Editing a nanobody against an anti-sigma F factor antagonist

The starting design is a nanobody modelled with all three CDR loops against a largely helical patch on its target, the anti-sigma F factor antagonist from Eubacteriales.

Target: MKIECKKINRTLLVKLYGEIDHHYTEDIRDKIDREFNKQGCNNIILDFEDVGFMDSSGIGMIIGRYKIAQEKGGKACAFGLKDNAKRIFDMSGLNKLIACFQTKEEAINSI

Starting nanobody: QVQLQESGGGLVQPGGSLRLSCAASGTTFSRKIMGWYRQAPGKERELVASILPDGFAIYAESVEGRFTISRDNVKNTLYLQMNSLKPEDTAMYYCRDLNTGSWGQGTQVTVSS

Predicted complex (target, then binder):
């Protein structure tokens, strides 16, 4: 499980790799939150293109980042969700809080 | 195999309250995203509320402020507290394990003046 962070203007772009489950979500959350604060961002974009599997702990991680962005008056969105992850995202109602796009360009343009 | 059994439905007057329960077995309940759905006559099933393992809840706009979803990970039970019920809340209510997609059998809620 690995993440990469990049600042684009006031937006933190976070790329996630591998499988997102309860074993790794706490460390991932801490790293994202440190980078978000350190970089002075108010928006977060989560890139799931290289995520092969996600369980319910991944949904919690997404919601937590949404809340942090909201506290700064910013937005959170996601792109690249596949199959199982997209199904859970939609069925949980998370799409009512966080827009999900198919491409990076769409996600960036939405912020 | 996941088994979900709803209970607590019934007939109630507008403005009344009901509490639905869903007992879960055959699953690692504490790690699942759980949800309540409802289906009114002639309509498709719609999400009412969902709840993450840690208790974070998401509500449909039509029920926000009136309904409260909760869970007991020790008893493997999902709850829906329904307050200020309206005739449009009349529906069959279903418990769902969102990770597996499994459904319960449903419990009828009827709000009639």
């Amino acid at each position: 499980m690995k993440i990469e962070c990049k600042k684009i203007n006031r937006t933190l772009l976070v790329k996630l790799y591998g499988e997102i489950d309860h074993h790794y979500t706490e460390d991932i959350r801490d790293k994202i939150d440190r980078e978000f604060n350190k970089q002075g961002c108010n928006n977060i974009i989560l890139d799931f293109e290289d995520v092969g599997f996600m369980d319910s702990s991944g949904i919690g991680m997404i919601i937590g980042r949404y809340k942090i962005a909201q506290e700064k008056g910013g937005k959170a969105c996601a792109f690249g969700l596949k199959d199982n992850a997209k199904r859970i995202f939609d069925m949980s109602g998370l799409n009512k809080l966080i827009a999900c796009f198919q491409t990076k360009e769409e996600a960036i343009n939405s912020i | 195999q996941v088994q979900l059994q709803e209970s607590g439905g019934g007939l109630v007057q507008p403005g009344g309250s009901l509490r639905l329960s869903c007992a879960a077995s055959g699953t690692t309940f504490s790690r699942k995203i759980m949800g309540w759905y409802r289906q009114a006559p002639g309509k498709e099933r719609e999400l009412v509320a969902s709840i993450l393992p840690d208790g974070f809840a998401i509500y449909a706009e039509s029920v926000e402020g009136r309904f409260t979803i909760s869970r007991d990970n020790v008893k493997n039970t999902l709850y829906l507290q329904m307050n200020s019920l309206k005739p449009e809340d009349t529906a069959m209510y279903y418990c769902r394990d969102l990770n597996t997609g499994s459904w319960g059998q449903g419990t009828q809620v009827t709000v009639s003046s």

Numbering runs sequentially along each chain, without an antibody scheme. In CDR1, R31 and I33 meet target H22, S56 and I59. In CDR2, L52, F56 and I58 lie against a mostly hydrophobic stretch that includes target I63, L94 and L97. CDR3 reaches target R87, M91 and S92, while Y37 and S50 hydrogen bond to the target's backbone. All structures and outcomes here are computed, and none has been measured. Each step edits the parent, meaning the best nanobody so far.

What does N99E do in CDR3, where the asparagine makes a backbone hydrogen bond with target R87? The variant is a better predicted binder and becomes the parent. E99 keeps that bond and adds hydrogen bonds to the side chain and backbone of target S56, and nanobody I33 also gains a backbone bond to S56. These bonds seem to outweigh the cost of resting against the like charge of target D55.

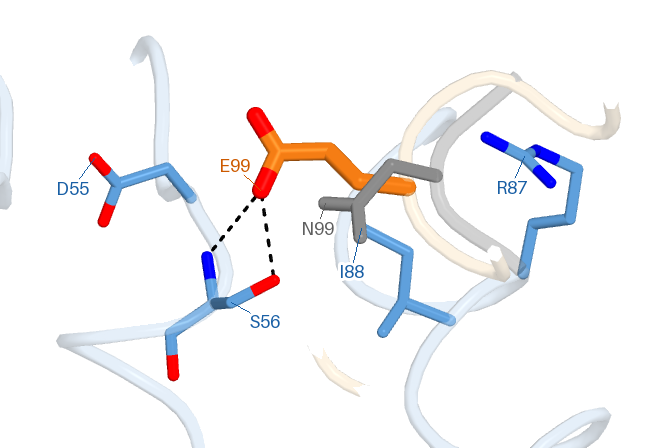
N99E beside target D55, S56, R87 and I88, with the old side chain gray, the new one orange and the target's residues blue. The close-ups each come from a single predicted structure, whose polar contacts are dashed; the discussion ignores those that don't recur across predictions.

How does T28N fare, replacing a CDR1 threonine with no lasting target contact? Predicted binding is about the same, and the parent stays. The asparagine makes no lasting contact either, so this exchange of small polar residues probably falls outside the interface.

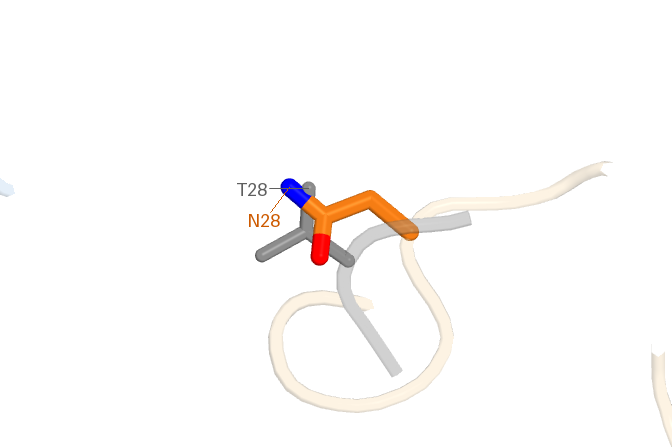
T28N, with no target residue near enough to draw.

What comes of F56I+E99N? Nanobody F56 lies against target I63, K67 and L97, and E99 bonds to target S56 and R87. The pair gives a far poorer predicted binder, with no reliable placement on the target, and is dropped. Since N99 was present in the starting complex, suspicion falls on the isoleucine, which may be too short and branched to replace the ring.

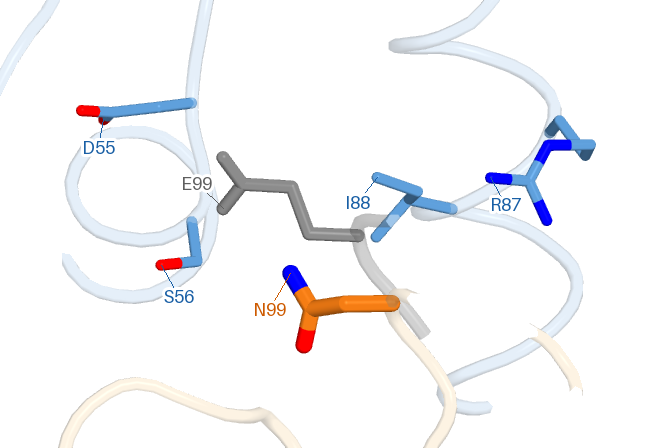
E99N with target D55, S56, R87 and I88.

What happens with I58N, where the CDR2 isoleucine nestles against target G93, L94 and L97? This is a far poorer predicted binder and is discarded. No dependable pose emerges. Asparagine is similar in size but polar, and burying an amide against leucines would probably cost its bonds to water with little in return.

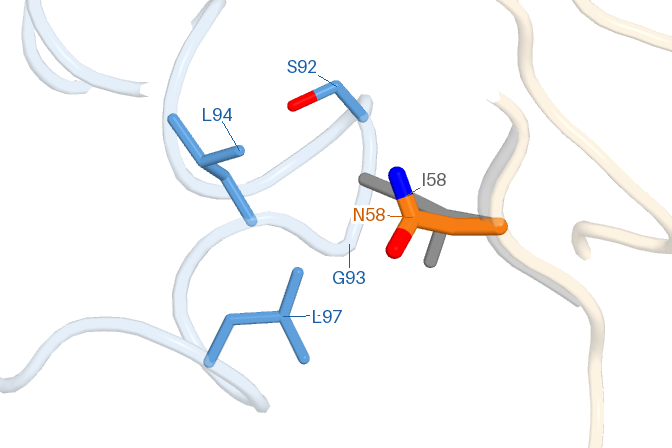
I58N laid onto the parent's pose, near target S92, G93, L94 and L97.

Does R96E matter, reversing the charge of a CDR3 residue that leans on target M91? The prediction hardly moves, so R96 remains. The glutamate only grazes M91, while nanobody Y37 picks up contact with it. Methionine offers no charge to pair with, which may explain why neither sign is preferred.

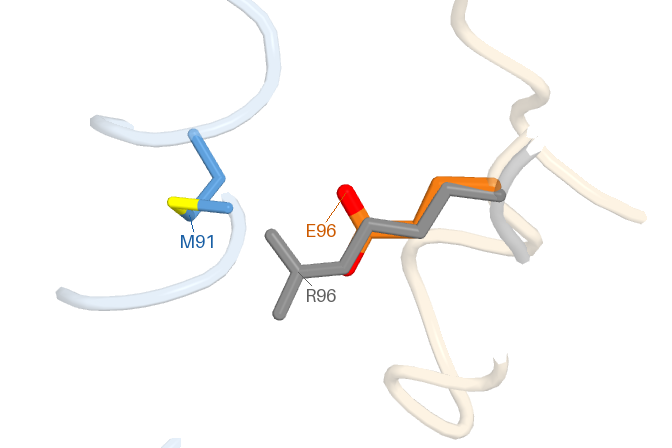
R96E beside target M91.

What about L52F, at a CDR2 leucine that in this parent touches only target I63? It yields a better predicted binder and is carried forward. The phenylalanine contacts target G60, I63, S92 and L94. Glycine has no side chain, so G60 plausibly leaves a hollow that the larger ring can fill.

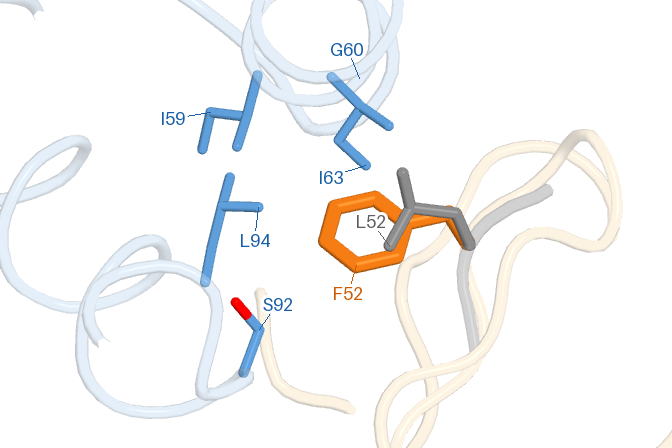
L52F among target I59, G60, I63, S92 and L94.

How does the design respond to L98R? The CDR3 leucine rests on target M91 and S92 and makes a backbone hydrogen bond with R87. The result is a far poorer predicted binder, left behind without a trustworthy pose. Arginine likely spoils a close nonpolar fit, and it may also be repelled by target R87.

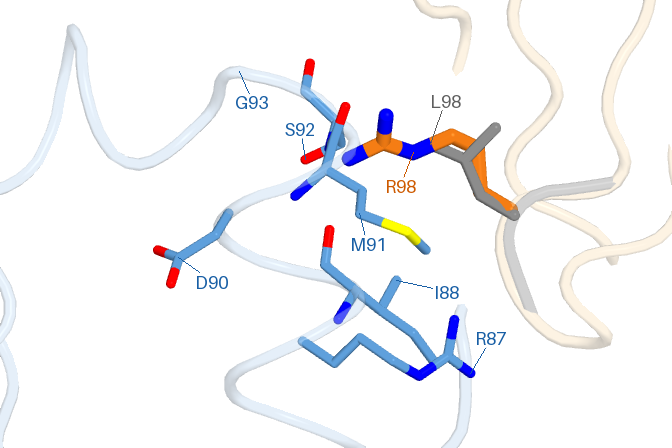
L98R laid onto the parent's pose, near target R87, I88, M91 and S92.

What follows from K32S+R96L, when K32 only brushes target S56 and R96 lies on target M91? Together they make a better predicted binder, the new parent. S32 still just brushes S56, and L96 sits on M91. Nanobody F52 gains target I59, L98 gains target I88, and E99 trades contact with I88 for target D55, while R31 loses its hydrogen bond to target H22. Leucine is a natural partner for methionine, but neither edit is tested alone, so the credit cannot be divided.

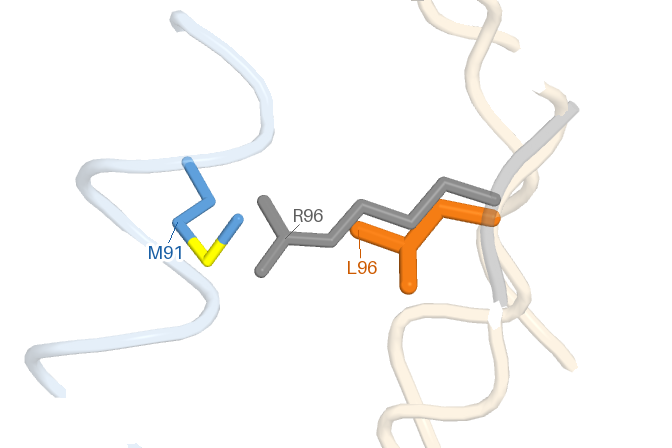
R96L beside target M91.

Where does R31Q+L96I lead, given that R31 rests on target H22 and L96 on target M91? The variant is predicted to bind about as well as the parent, which is retained. Q31 skims target H22 and S56, I96 skims M91, and nanobody L98 loses target I88. The thinner contacts bring no clear penalty, suggesting some latitude at both positions.

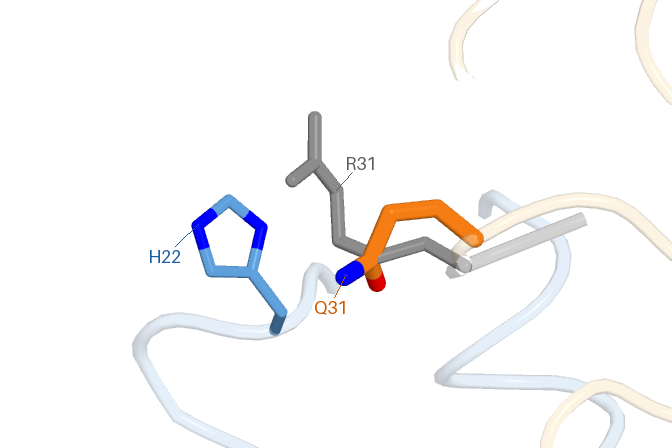
R31Q beside target H22.

What is the effect of F56L, where the nanobody's ring spans target I63, K67 and L97? A poorer predicted binder results, and F56 stays. Leucine holds on to I63 alone. Being hydrophobic is apparently not enough here, and the ring's reach seems to matter, in keeping with the earlier isoleucine variant.

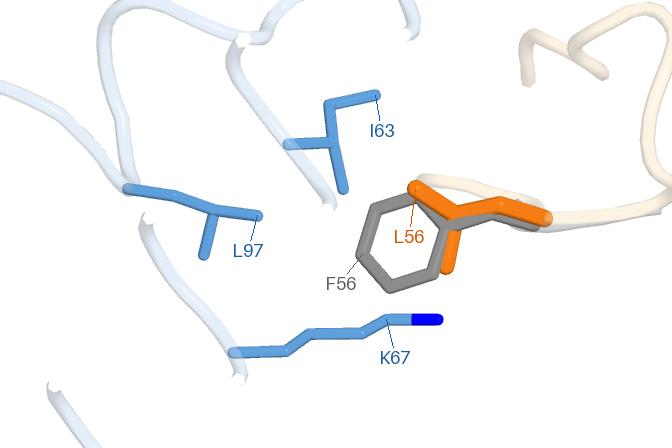
F56L with target I63, K67 and L97.

How does F52W+I58P turn out? F52 touches target I59, G60, I63, S92 and L94, and I58 covers target G93, L94 and L97. The combination is a far poorer predicted binder and is set aside, with no convincing pose. Tryptophan may overfill its space, and proline may distort the backbone as well as shorten the side chain. Either or both could be responsible.

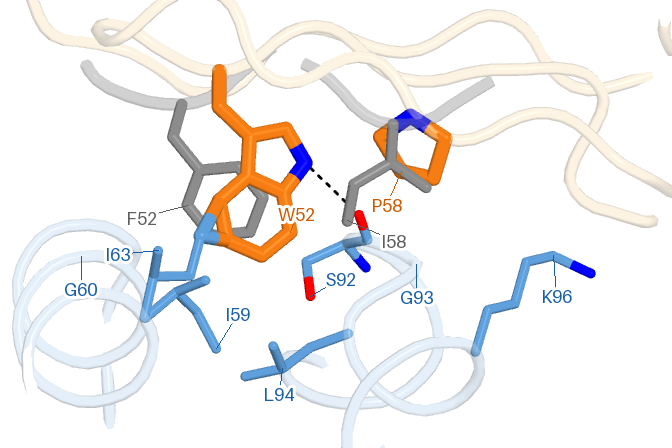
F52W+I58P near target I59, G60, I63, S92, G93 and L94.

And F56L+I58V, which shrinks the residue on target I63, K67 and L97 along with its neighbor on target G93, L94 and L97? This makes a poorer predicted binder, so the parent stands. L56 reaches only I63 and V58 only G93, leaving neither on L97. Nanobody R31 gains a backbone bond to target S56, and E99 loses contact with target D55. Reduced hydrophobic cover is the likely cause, though F56L alone already carries a penalty and the valine's share is unclear.

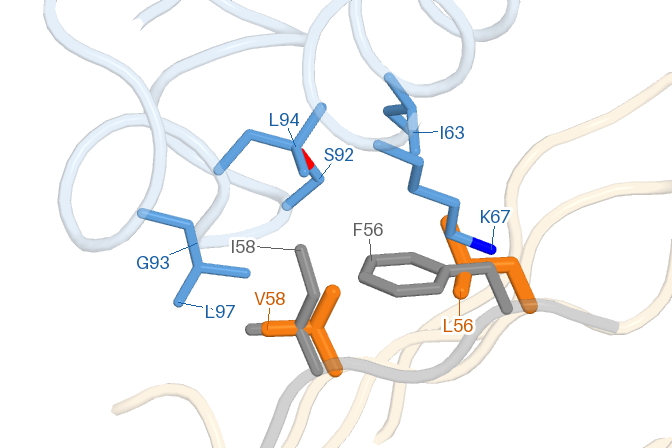
F56L+I58V with target I63, K67, G93, L94 and L97.

What does I58H+L96N bring, with I58 on target G93, L94 and L97 and L96 on target M91? It is a far poorer predicted binder that finds no reliable pose, and it is not kept. Both edits put polar groups against nonpolar surface. Position 58 is the stronger suspect, since I58N alone is so damaging and position 96 has accepted charged residues, but this step cannot separate them.

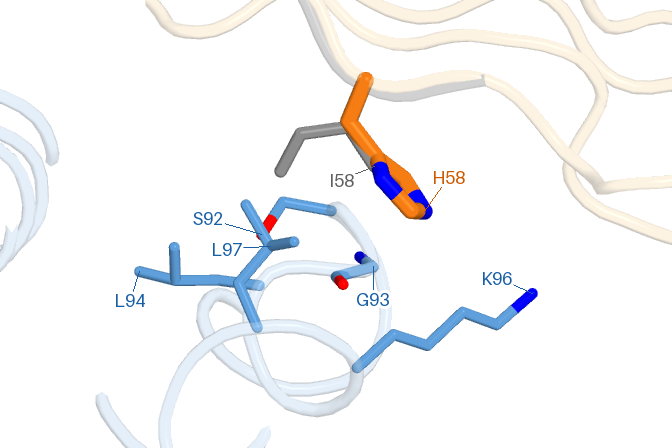
I58H laid onto the parent's pose, near target G93, L94, K96 and L97.

What happens under F52L, which restores leucine where the ring meets target I59, G60, I63, S92 and L94? The reversal gives a poorer predicted binder, and F52 is retained. Leucine touches only I63, and nanobody E99 loses contact with target D55. Phenylalanine now beats leucine in two backgrounds, supporting the idea that it fills this space more completely.

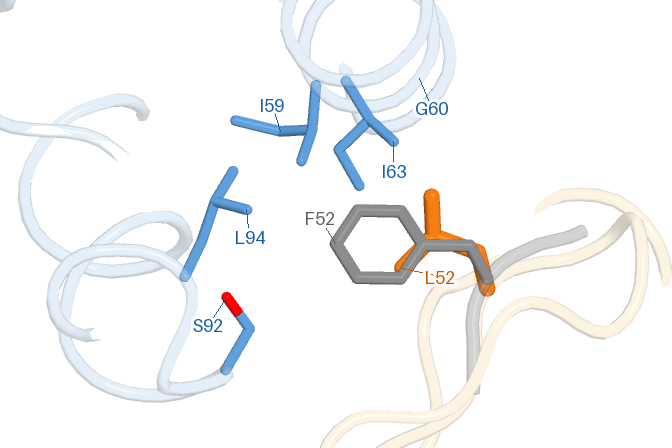
F52L among target I59, G60, I63, S92 and L94.

How about I33L+L96P, where I33 sits on target S56 and I59 and L96 on target M91? The variant is a far poorer predicted binder and goes no further. L33 contacts target S92 instead, P96 has no lasting contact, and nanobody L98 loses target I88 and S92. Proline may bend the base of CDR3, while leucine's different branching may suit the CDR1 site less well. Their separate effects are unknown.

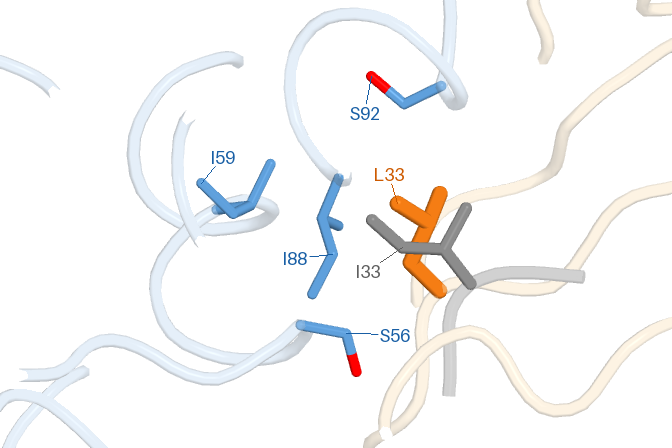
I33L with target S56, I59, I88 and S92.

Does R31K change anything, replacing the arginine that rests on target H22? It is neither a better nor a poorer predicted binder to any clear degree, and R31 stays. Lysine lightly touches target H22 and S56, much as glutamine does, so arginine's particular contact seems to add little.

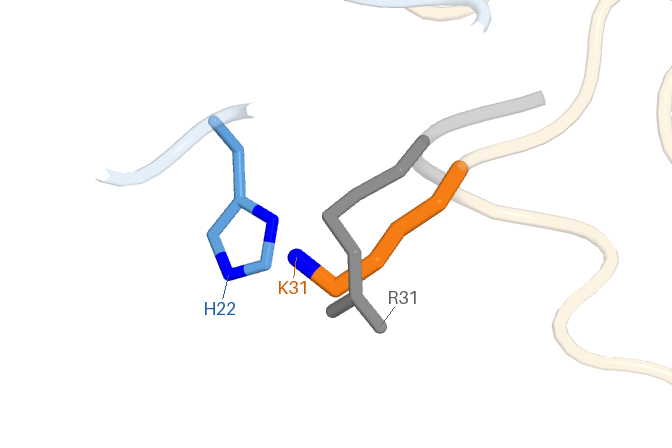
R31K beside target H22.

The best design overall carries K32S+L52F+R96L+N99E. It is a far better predicted binder than the start, with a confidently modelled interface.

Final nanobody: QVQLQESGGGLVQPGGSLRLSCAASGTTFSRSIMGWYRQAPGKERELVASIFPDGFAIYAESVEGRFTISRDNVKNTLYLQMNSLKPEDTAMYYCLDLETGSWGQGTQVTVSS

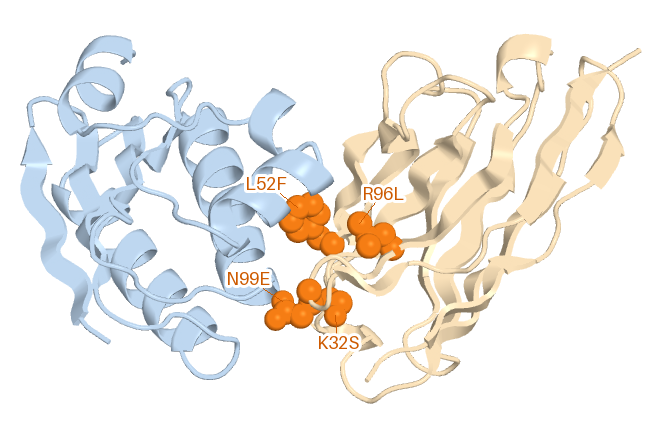
The final complex, with the target pale blue, the nanobody pale orange and the side chains that differ from the start as orange spheres.

For this target, the predictions favor well-fitted hydrophobic side chains in CDR2: phenylalanine at nanobody position 52 over target G60 and I63, phenylalanine at 56 reaching target K67 and L97, and isoleucine at 58 against target L94 and L97. In CDR3 they favor leucine at 98 on target I88, M91 and S92, and glutamate at 99 bonding to target S56. Nanobody I33 and the hydrogen bonds from Y37 and S50 are worth preserving, though none is tested alone.

Nanobody positions 28, 31 and 96 look more forgiving, with S32 and L96 favored only as a pair. The predictions argue against smaller aliphatic residues at 52 or 56, polar residues at 58 and arginine at 98. Tryptophan at 52, leucine at 33, proline at 58 or 96 and asparagine at 96 also call for caution, although each appears only alongside another edit.